# Side-chain changes in a minibinder against CheW

The surface that the binder covers on the chemotaxis protein CheW, from Hyphomicrobiales, consists mainly of β-strands, with a short helical stretch and adjoining loops. Nonpolar side chains lie among charged ones, and one strand offers its edge for backbone pairing. The 87-residue minibinder meets this surface chiefly with its first helix and first strand.

Target sequence: MSSMSAAVQMVSDVPTAGEESYFTVFAGGEAFGLSVLQAQTIFRITSVTPIPLGPADIVGLVNLRGKIVTAVSLRRRLGIPMDDVQNALAIGIEHKGENFALIVDEVGDVLTLDASMKVQIPAHFDPARSRLMTGLYKVGNLLIPALNIGALFDFTN

Starting binder sequence: QKKKELKKLKKELFELIIKIFKYLEKHGKTFTFEFKFPPKSKKNLEKQIKFVKEAIRKLEELFEKYKNKKDGDDDDDEVYFSFRPPQ

Computed backbone of the complex, before any changes:
């Protein structure tokens, strides 16, 4: 029963077409997928209040129309040098009841990703980066990592 | 069938959002978008479809209105759109 339940669960839990919509964001010229279901806001940052002695990946606090959100740099999470945060593009995301702003270089196109496009992450891929993705997808000739929101906003280690 | 339609509509919605964002940014305007999808539920699929269709319609209205403006006629630097589920 448990192996049949697991098989039924896999078929039932994977979307029937395995299709979900993502849009691309860019950091350092590299493209990443972010689920449209996770994005709640797209905005430009006008001012940032730094957090003294905070994690390096946290840029600071921003005020989004009365809401205080923690700004996290995708570049810094990836180990990429960061540009000035003034007028930076940010994606607003709610995670575990908290509001975050993910700072990205650009927003790209909408993509439909499904299980047939998912490829295995190479064995010697940077583990720090692989922790920040839920999967790697081949779209035409491009490899698009899908971002792991939980890992991106996990600063407890 | 209705799940497939909803997924297609969510894709169309975000394609429109990104298109509007890029258009407005190209014309010197900032676009602030706030959107919250209603909770996923099988008994709510038709309501979710109606919700997304209405969001698309309102965004298309906004886009057409803004496309008909001349550069330099606009006195606002920011375009704001917010769409939330009813109750």
């Amino acid at each position: 029963m448990s192996s049949m339940s697991a098989a039924v669960q896999m078929v039932s839990d994977v979307p029937t077409a395995g299709e979900e919509s993502y849009f691309t964001v860019f950091a350092g010229g590299e493209a990443f997928g972010l689920s449209v279901l996770q994005a709640q806001t797209i905005f430009r940052i006008t001012s940032v209040t730094p957090i003294p002695l905070g994690p390096a990946d946290i840029v600071g606090l921003v005020n989004l129309r009365g809401k205080i959100v923690t700004a996290v740099s995708l570049r810094r999470r990836l180990g990429i040098p960061m540009d000035d945060v003034q007028n930076a593009l940010a994606i607003g995301i709610e995670h575990k009841g908290e509001n975050f702003a993910l700072i990205v270089d650009e927003v790209g196109d909408v993509l439909t990703l499904d299980a047939s496009m998912k490829v295995q992450i190479p064995a010697h891929f940077d583990p720090a980066r692989s922790r920040l993705m839920t999967g790697l997808y081949k779209v035409g000739n491009l490899l698009i990592p899908a971002l792991n929101i939980g890992a991106l906003f996990d600063f407890t280690n | 069938q209705k799940k497939k339609e909803l997924k297609k509509l969510k894709k169309e919605l975000f394609e429109l959002i990104i298109k509007i964002f890029k258009y407005l940014e190209k014309h010197g305007k900032t676009f602030t978008f706030e959107f919250k999808f209603p909770p996923k539920s099988k008994k709510n699929l038709e309501k979710q479809i109606k919700f997304v269709k209405e969001a698309i319609r309102k965004l298309e209205e906004l886009f057409e209105k803004y496309k008909n403006k001349k550069d330099g006629d606009d006195d606002d630097d920011e375009v704001y759109f917010s769409f939330r589920p009813p109750q």

All structures and binding outcomes here are computed predictions, not experimental measurements. Each variant is made from, and compared with, the parent sequence, meaning the best design up to that point. Changes are always in the binder.

## p.Phe33Ser and p.Phe35Asp

Phe33 and Phe35, in the first strand, form backbone hydrogen bonds with target Ile42 and Gln40, respectively. Following p.Phe33Ser and p.Phe35Asp, predicted binding is greatly reduced. No reliable bound arrangement emerges. Small polar side chains may support the paired strand poorly, although the two effects cannot be separated.

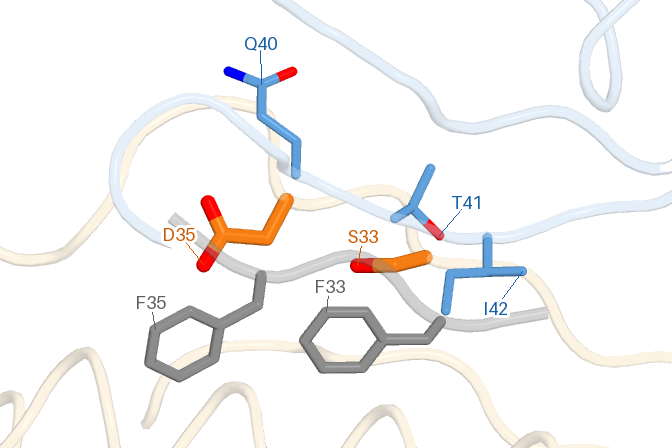
Changes p.Phe33Ser and p.Phe35Asp near target Gln40, Thr41 and Ile42, with old side chains gray, new ones orange and target residues blue. Each close-up shows one of several predicted models, with close polar atoms joined by dashes; the text goes by what most predictions agree on, which may be fewer bonds.

## p.Ile18Val

Ile18, in the first helix, rests against target Val107. With p.Ile18Val, modelled affinity is diminished relative to the parent sequence. Valine touches target Phe23 and Val107, but binder Lys10, Phe14 and Phe21 lose contact with target Leu37, Ala39 and Val107, respectively. The shorter side chain probably alters how the helix sits.

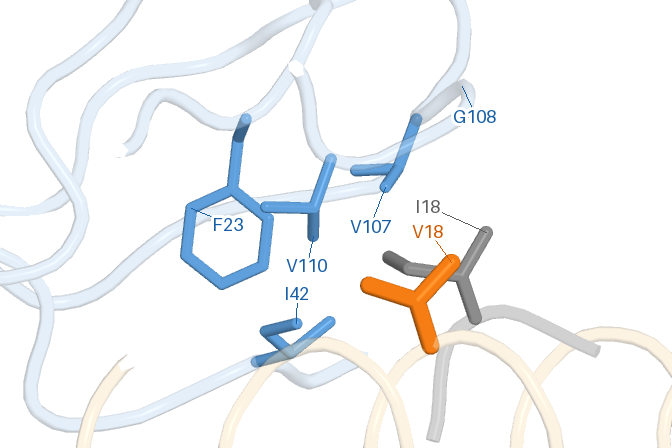
Change p.Ile18Val with target Phe23, Ile42, Val107, Gly108 and Val110.

## p.Lys10Leu

Lys10, earlier in that helix, lies against target Leu37. Computed affinity following p.Lys10Leu increases, and this variant becomes the parent sequence. Leucine only grazes Leu37, so the contacts do not explain the gain. Removing a charge beside a nonpolar residue may help.

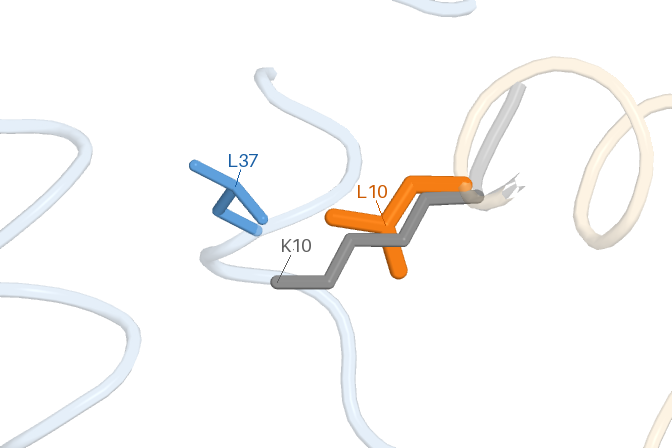
Change p.Lys10Leu beside target Leu37.

## p.Phe21Tyr and p.Glu25Gln

On the helix, Phe21 contacts target Ile42, Leu89 and Val107, while Glu25 forms a salt bridge with target Arg44. With p.Phe21Tyr and p.Glu25Gln, predicted binding stays about level, and the parent sequence is kept. Tyrosine hydrogen-bonds to target Arg44 and Glu106 and lies against Leu89, Glu106 and Val107; glutamine merely brushes Arg44 and Glu106. Gains and losses may cancel.

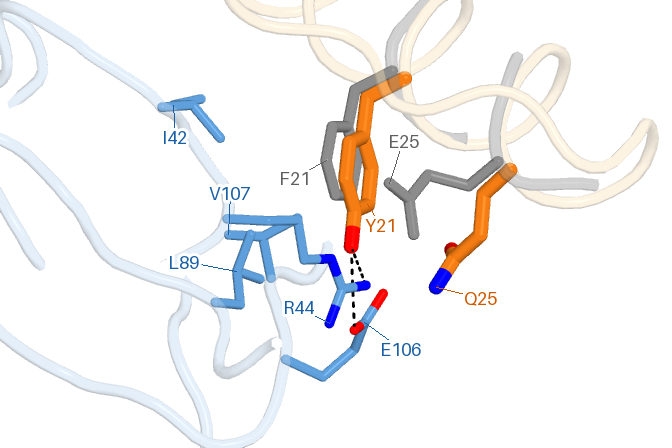
Changes p.Phe21Tyr and p.Glu25Gln with target Ile42, Arg44, Leu89, Glu106 and Val107.

## p.Phe14Ile

Phe14 extends from the helix onto target Phe23, Val36 and Ala39. Following p.Phe14Ile, binding is predicted to be sharply reduced. The model cannot place the binder with confidence. A shorter, branched side chain probably cannot fill this hydrophobic patch as the flat ring does.

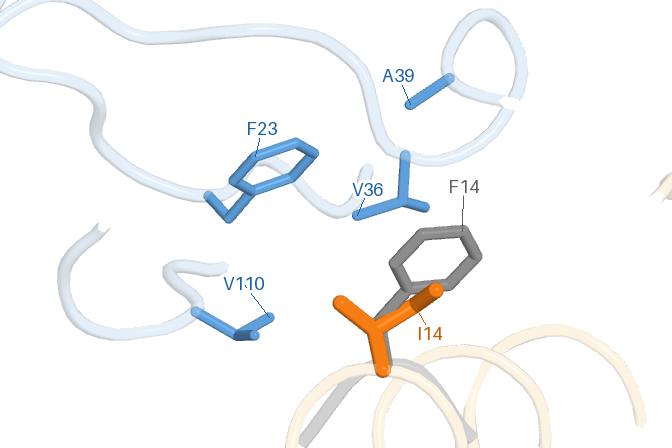
Change p.Phe14Ile with target Phe23, Val36, Ala39 and Val110.

## p.Glu15Ile

The neighbouring Glu15 leans on target Val110. With p.Glu15Ile, expected affinity is essentially retained, and the change is not adopted. Isoleucine makes the same contact, suggesting that the carbon portion of either side chain suffices.

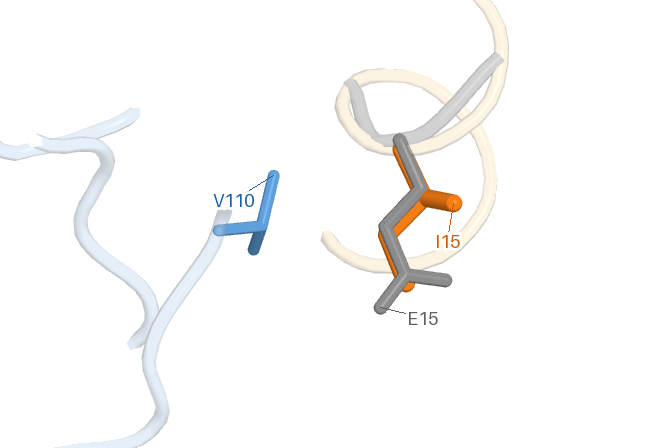
Change p.Glu15Ile beside target Val110.

## p.Phe31His and p.Arg84Lys

Phe31, in the first strand, lightly touches target Ile42 and Phe43, while the loop residue Arg84 lies near the like charge of target Lys67. Modelled affinity following p.Phe31His and p.Arg84Lys decreases. Histidine skims target Ile42, Phe43 and Arg44, and lysine has no persistent partner. A more polar ring may suit this setting less well, but neither change is tested alone.

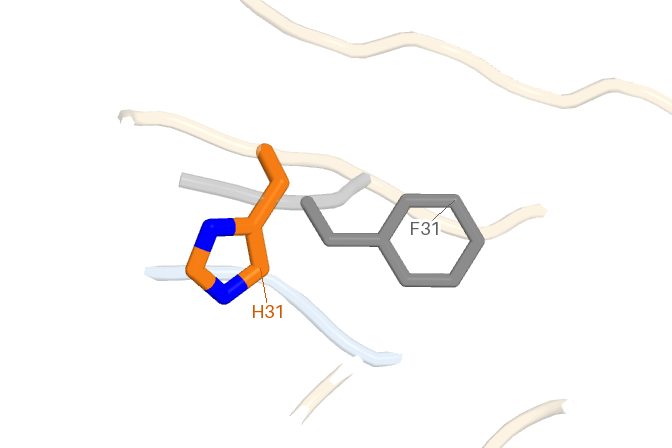
Close-up of p.Phe31His, with no target residue near enough to be drawn.

## p.Phe33Leu

In the parent sequence, Phe33 lies along target Gln40, Thr41 and Ile42 and pairs with the Ile42 backbone. With p.Phe33Leu, predicted binding goes down. The backbone bond survives, but the packing disappears. Leucine may lose the ring's coverage without offering any particular advantage in a strand.

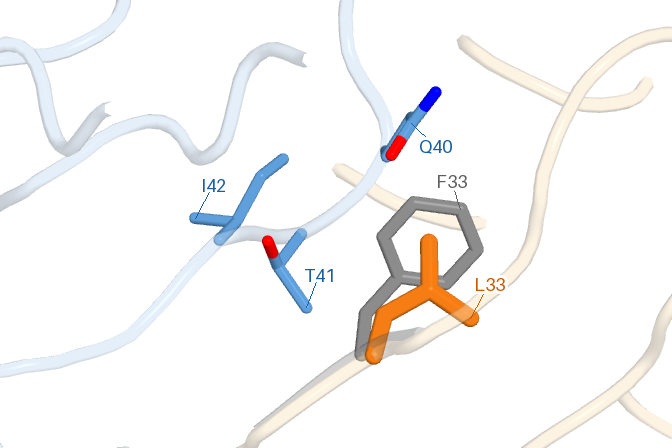
Change p.Phe33Leu with target Gln40, Thr41 and Ile42.

## p.Glu34Leu

Glu34, next along the strand, contacts target Thr41. Following p.Glu34Leu, computed binding is severely reduced. No dependable complex is obtained. That contact hardly explains so large a loss; this position may need a polar side chain.

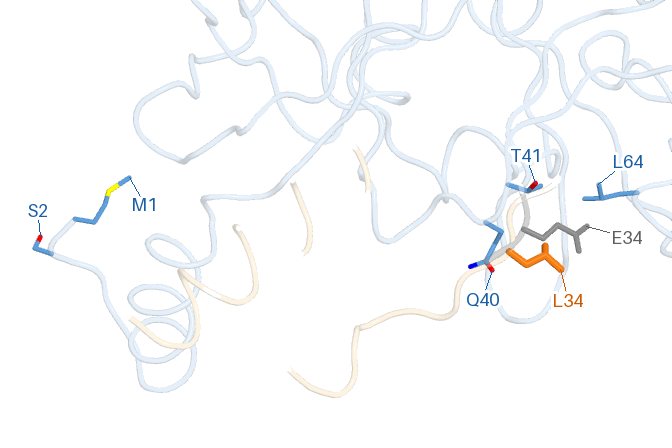
Change p.Glu34Leu with target Met1, Ser2, Gln40, Thr41 and Leu64.

## p.Phe35Met

Phe35 pairs through its backbone with target Gln40. With p.Phe35Met, predicted affinity is largely retained, and the parent sequence stands. Methionine keeps the hydrogen bond, so an aromatic ring appears dispensable when another sizeable nonpolar group replaces it.

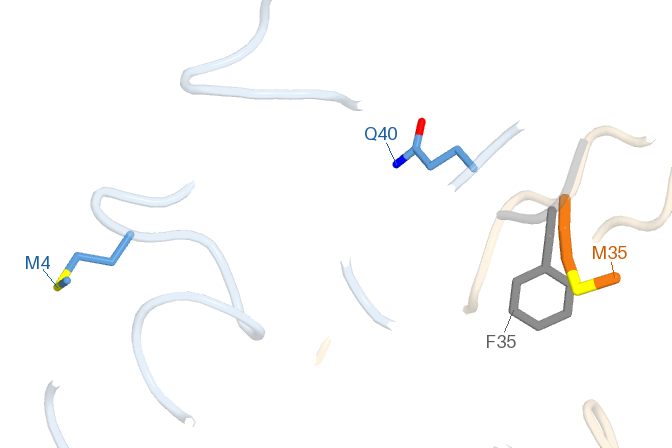
Change p.Phe35Met with target Met4 and Gln40.

## p.Leu10Tyr

Leu10 makes only glancing contact with target Leu37. Expected affinity following p.Leu10Tyr is maintained, and leucine stays. Tyrosine sits against Leu37, and binder Lys22 gains a hydrogen bond to the backbone of target Gly108. Since closer contact brings no clear benefit, being uncharged may matter more at position 10.

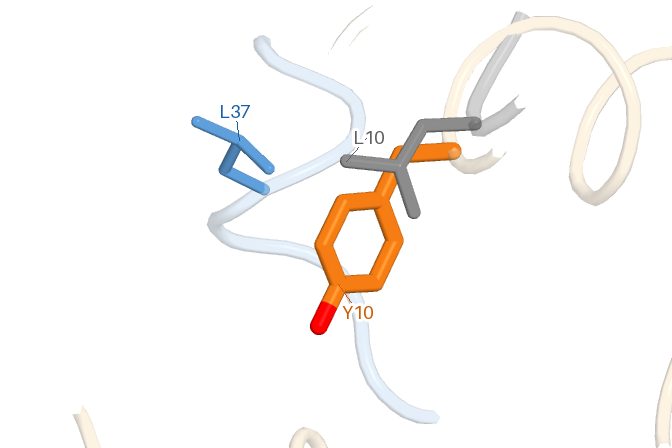
Change p.Leu10Tyr beside target Leu37.

## p.Phe21Val

Phe21 spans target Ile42, Leu89 and Val107. With p.Phe21Val, modelled binding goes up, and the change is carried forward. Valine touches only Ile42, and the binder shifts. Its Lys22 now contacts target Gly108 and hydrogen-bonds to that backbone, while its Glu25 reaches target Leu89. The salt bridges from binder Lys7 and Glu25 to target Glu20 and Arg44 are lost, as is the contact of binder Phe14 with target Ala39. Removing the ring plausibly lets the helix settle more favourably.

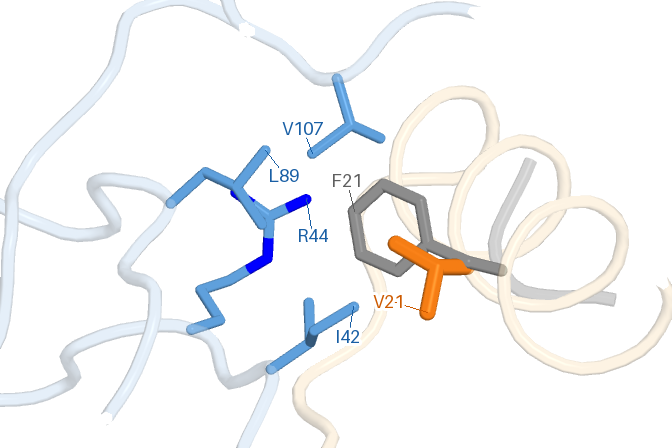
Change p.Phe21Val with target Ile42, Arg44, Leu89 and Val107.

## p.Lys29Leu

Lys29, in the loop before the first strand, hydrogen-bonds through its backbone to target Arg44. Following p.Lys29Leu, predicted binding is practically unaltered, and the change is set aside. The bond persists, as is reasonable for an interaction that needs no particular side chain.

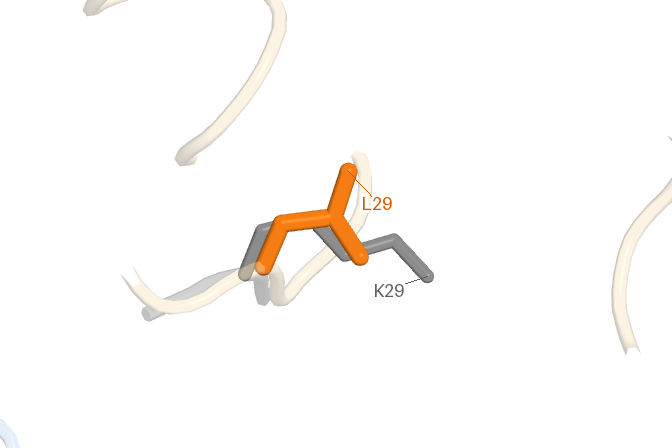
Close-up of p.Lys29Leu, with no target residue close enough to be shown.

## p.Phe14Tyr

Phe14 now rests on target Phe23 and Val36. With p.Phe14Tyr, computed affinity is diminished. Tyrosine touches Val36 and hydrogen-bonds to its backbone but leaves Phe23, and binder Lys22 loses its bond to target Gly108. The hydroxyl probably displaces the ring; together with the isoleucine result, this suggests a site selective for both shape and polarity.

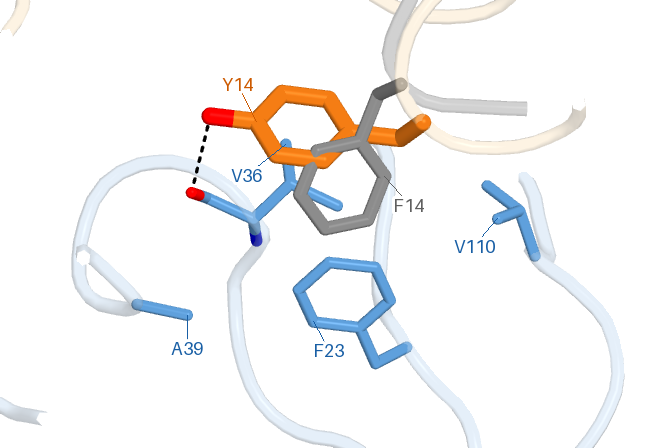
Change p.Phe14Tyr with target Phe23, Val36, Ala39 and Val110.

## p.Glu25Leu

Glu25 now has a backbone-mediated hydrogen bond with target Arg44 and touches target Leu89. Predicted affinity following p.Glu25Leu is maintained, and glutamate stays. Leucine lies against both residues, and binder Lys7 regains its salt bridge with target Glu20. Nonpolar contact apparently substitutes for the polar one.

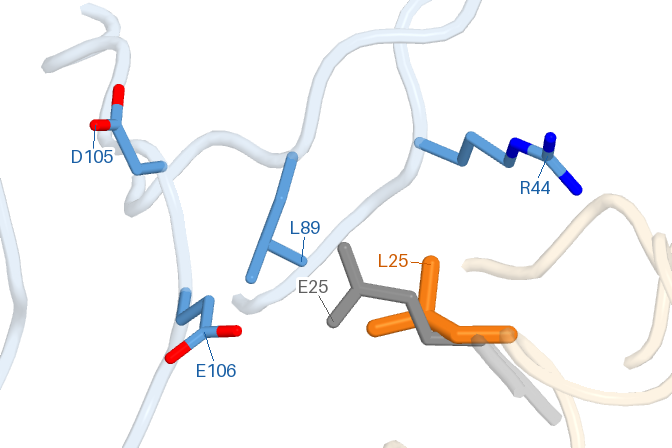
Change p.Glu25Leu with target Arg44, Leu89, Asp105 and Glu106.

## p.Phe33Ile and p.Phe83Ile

Phe33 pairs with the backbone of target Ile42, whereas Phe83, in the second strand, has no lasting target contact. With p.Phe33Ile and p.Phe83Ile, expected binding goes up, and both enter the parent sequence. Ile33 keeps the pairing, and Ile83 remains free of steady contact. Binder Glu25 recovers its salt bridge with target Arg44, while binder Lys29 loses its bond to that residue. Being β-branched, isoleucine favours strands more than leucine does and may steady the binder's sheet, but neither change can be credited alone.

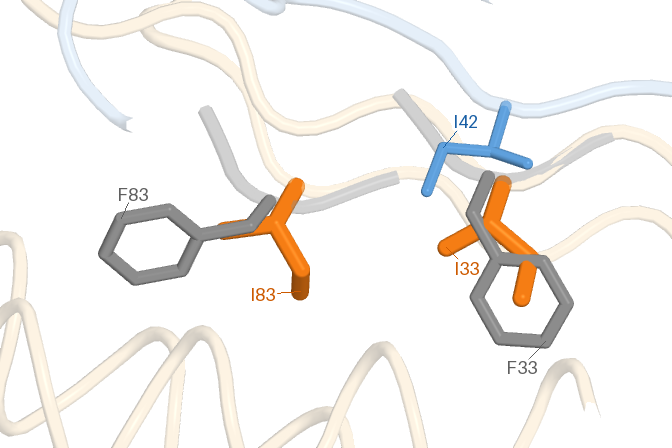
Changes p.Phe33Ile and p.Phe83Ile, shown with target Ile42.

## p.Thr32Val

Thr32, in the first strand, contacts target Phe43 and Arg65. Following p.Thr32Val, modelled binding is essentially unaltered, and threonine is kept. The similarly shaped valine preserves both contacts and adds target Leu64, suggesting that the hydroxyl matters little.

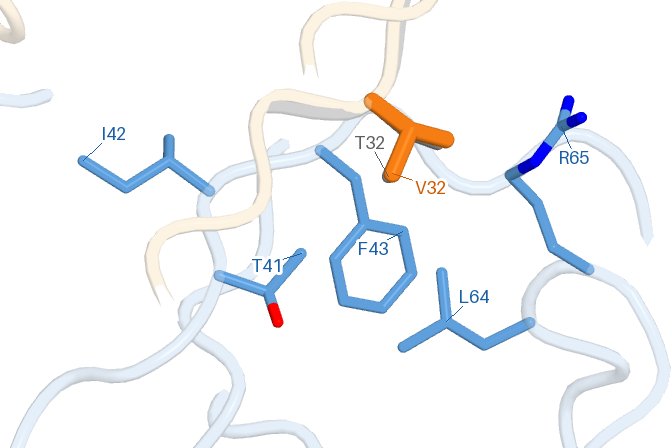
Change p.Thr32Val with target Thr41, Ile42, Phe43, Leu64 and Arg65.

## The resulting design

The best design combines p.Lys10Leu, p.Phe21Val, p.Phe33Ile and p.Phe83Ile. It is predicted to bind far better than the starting design, and its interface is modelled with confidence.

Final binder sequence: QKKKELKKLLKELFELIIKIVKYLEKHGKTFTIEFKFPPKSKKNLEKQIKFVKEAIRKLEELFEKYKNKKDGDDDDDEVYFSIRPPQ

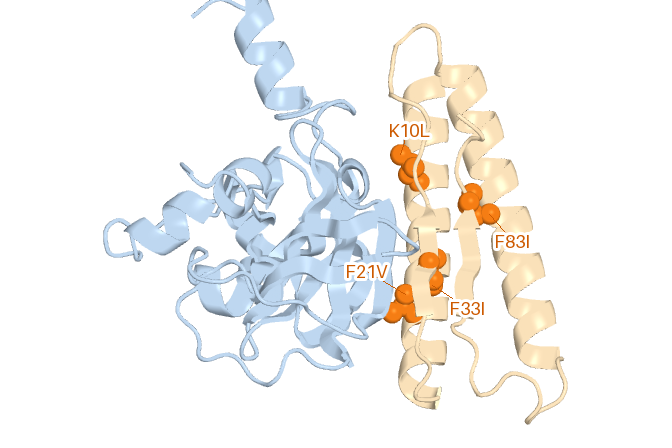
The whole final complex, with the target pale blue, the binder pale orange and side chains that differ from the start as orange spheres.

## What CheW asks of a binder

The predictions favour a helix that covers target Phe23, Val36, Val107 and Ile42 with well-fitted nonpolar groups: phenylalanine at binder position 14, isoleucine at 18 and the small valine at 21. Leucine or tyrosine suits position 10, and positions 15, 25 and 29 tolerate either charged or aliphatic residues. Salt bridges from binder Lys7, Lys22, Glu25 and Glu78 to target Glu20, Asp109, Arg44 and Arg65 border the final interface, although none is shown to be essential.

Beside the helix, the predictions favour a strand whose positions 31, 33 and 35 pair with the backbone of target Arg44, Ile42 and Gln40. Suitable side chains are phenylalanine at 31, threonine or valine at 32, isoleucine at 33 (tested only alongside Ile83), glutamate at 34, and phenylalanine or methionine at 35. They disfavour isoleucine or tyrosine at 14, valine at 18, leucine at 33 or 34, and the pairs Ser33 with Asp35 and His31 with Lys84. Added contacts alone do not reliably raise predicted affinity, and the fit of the whole helix and strand appears to count for more.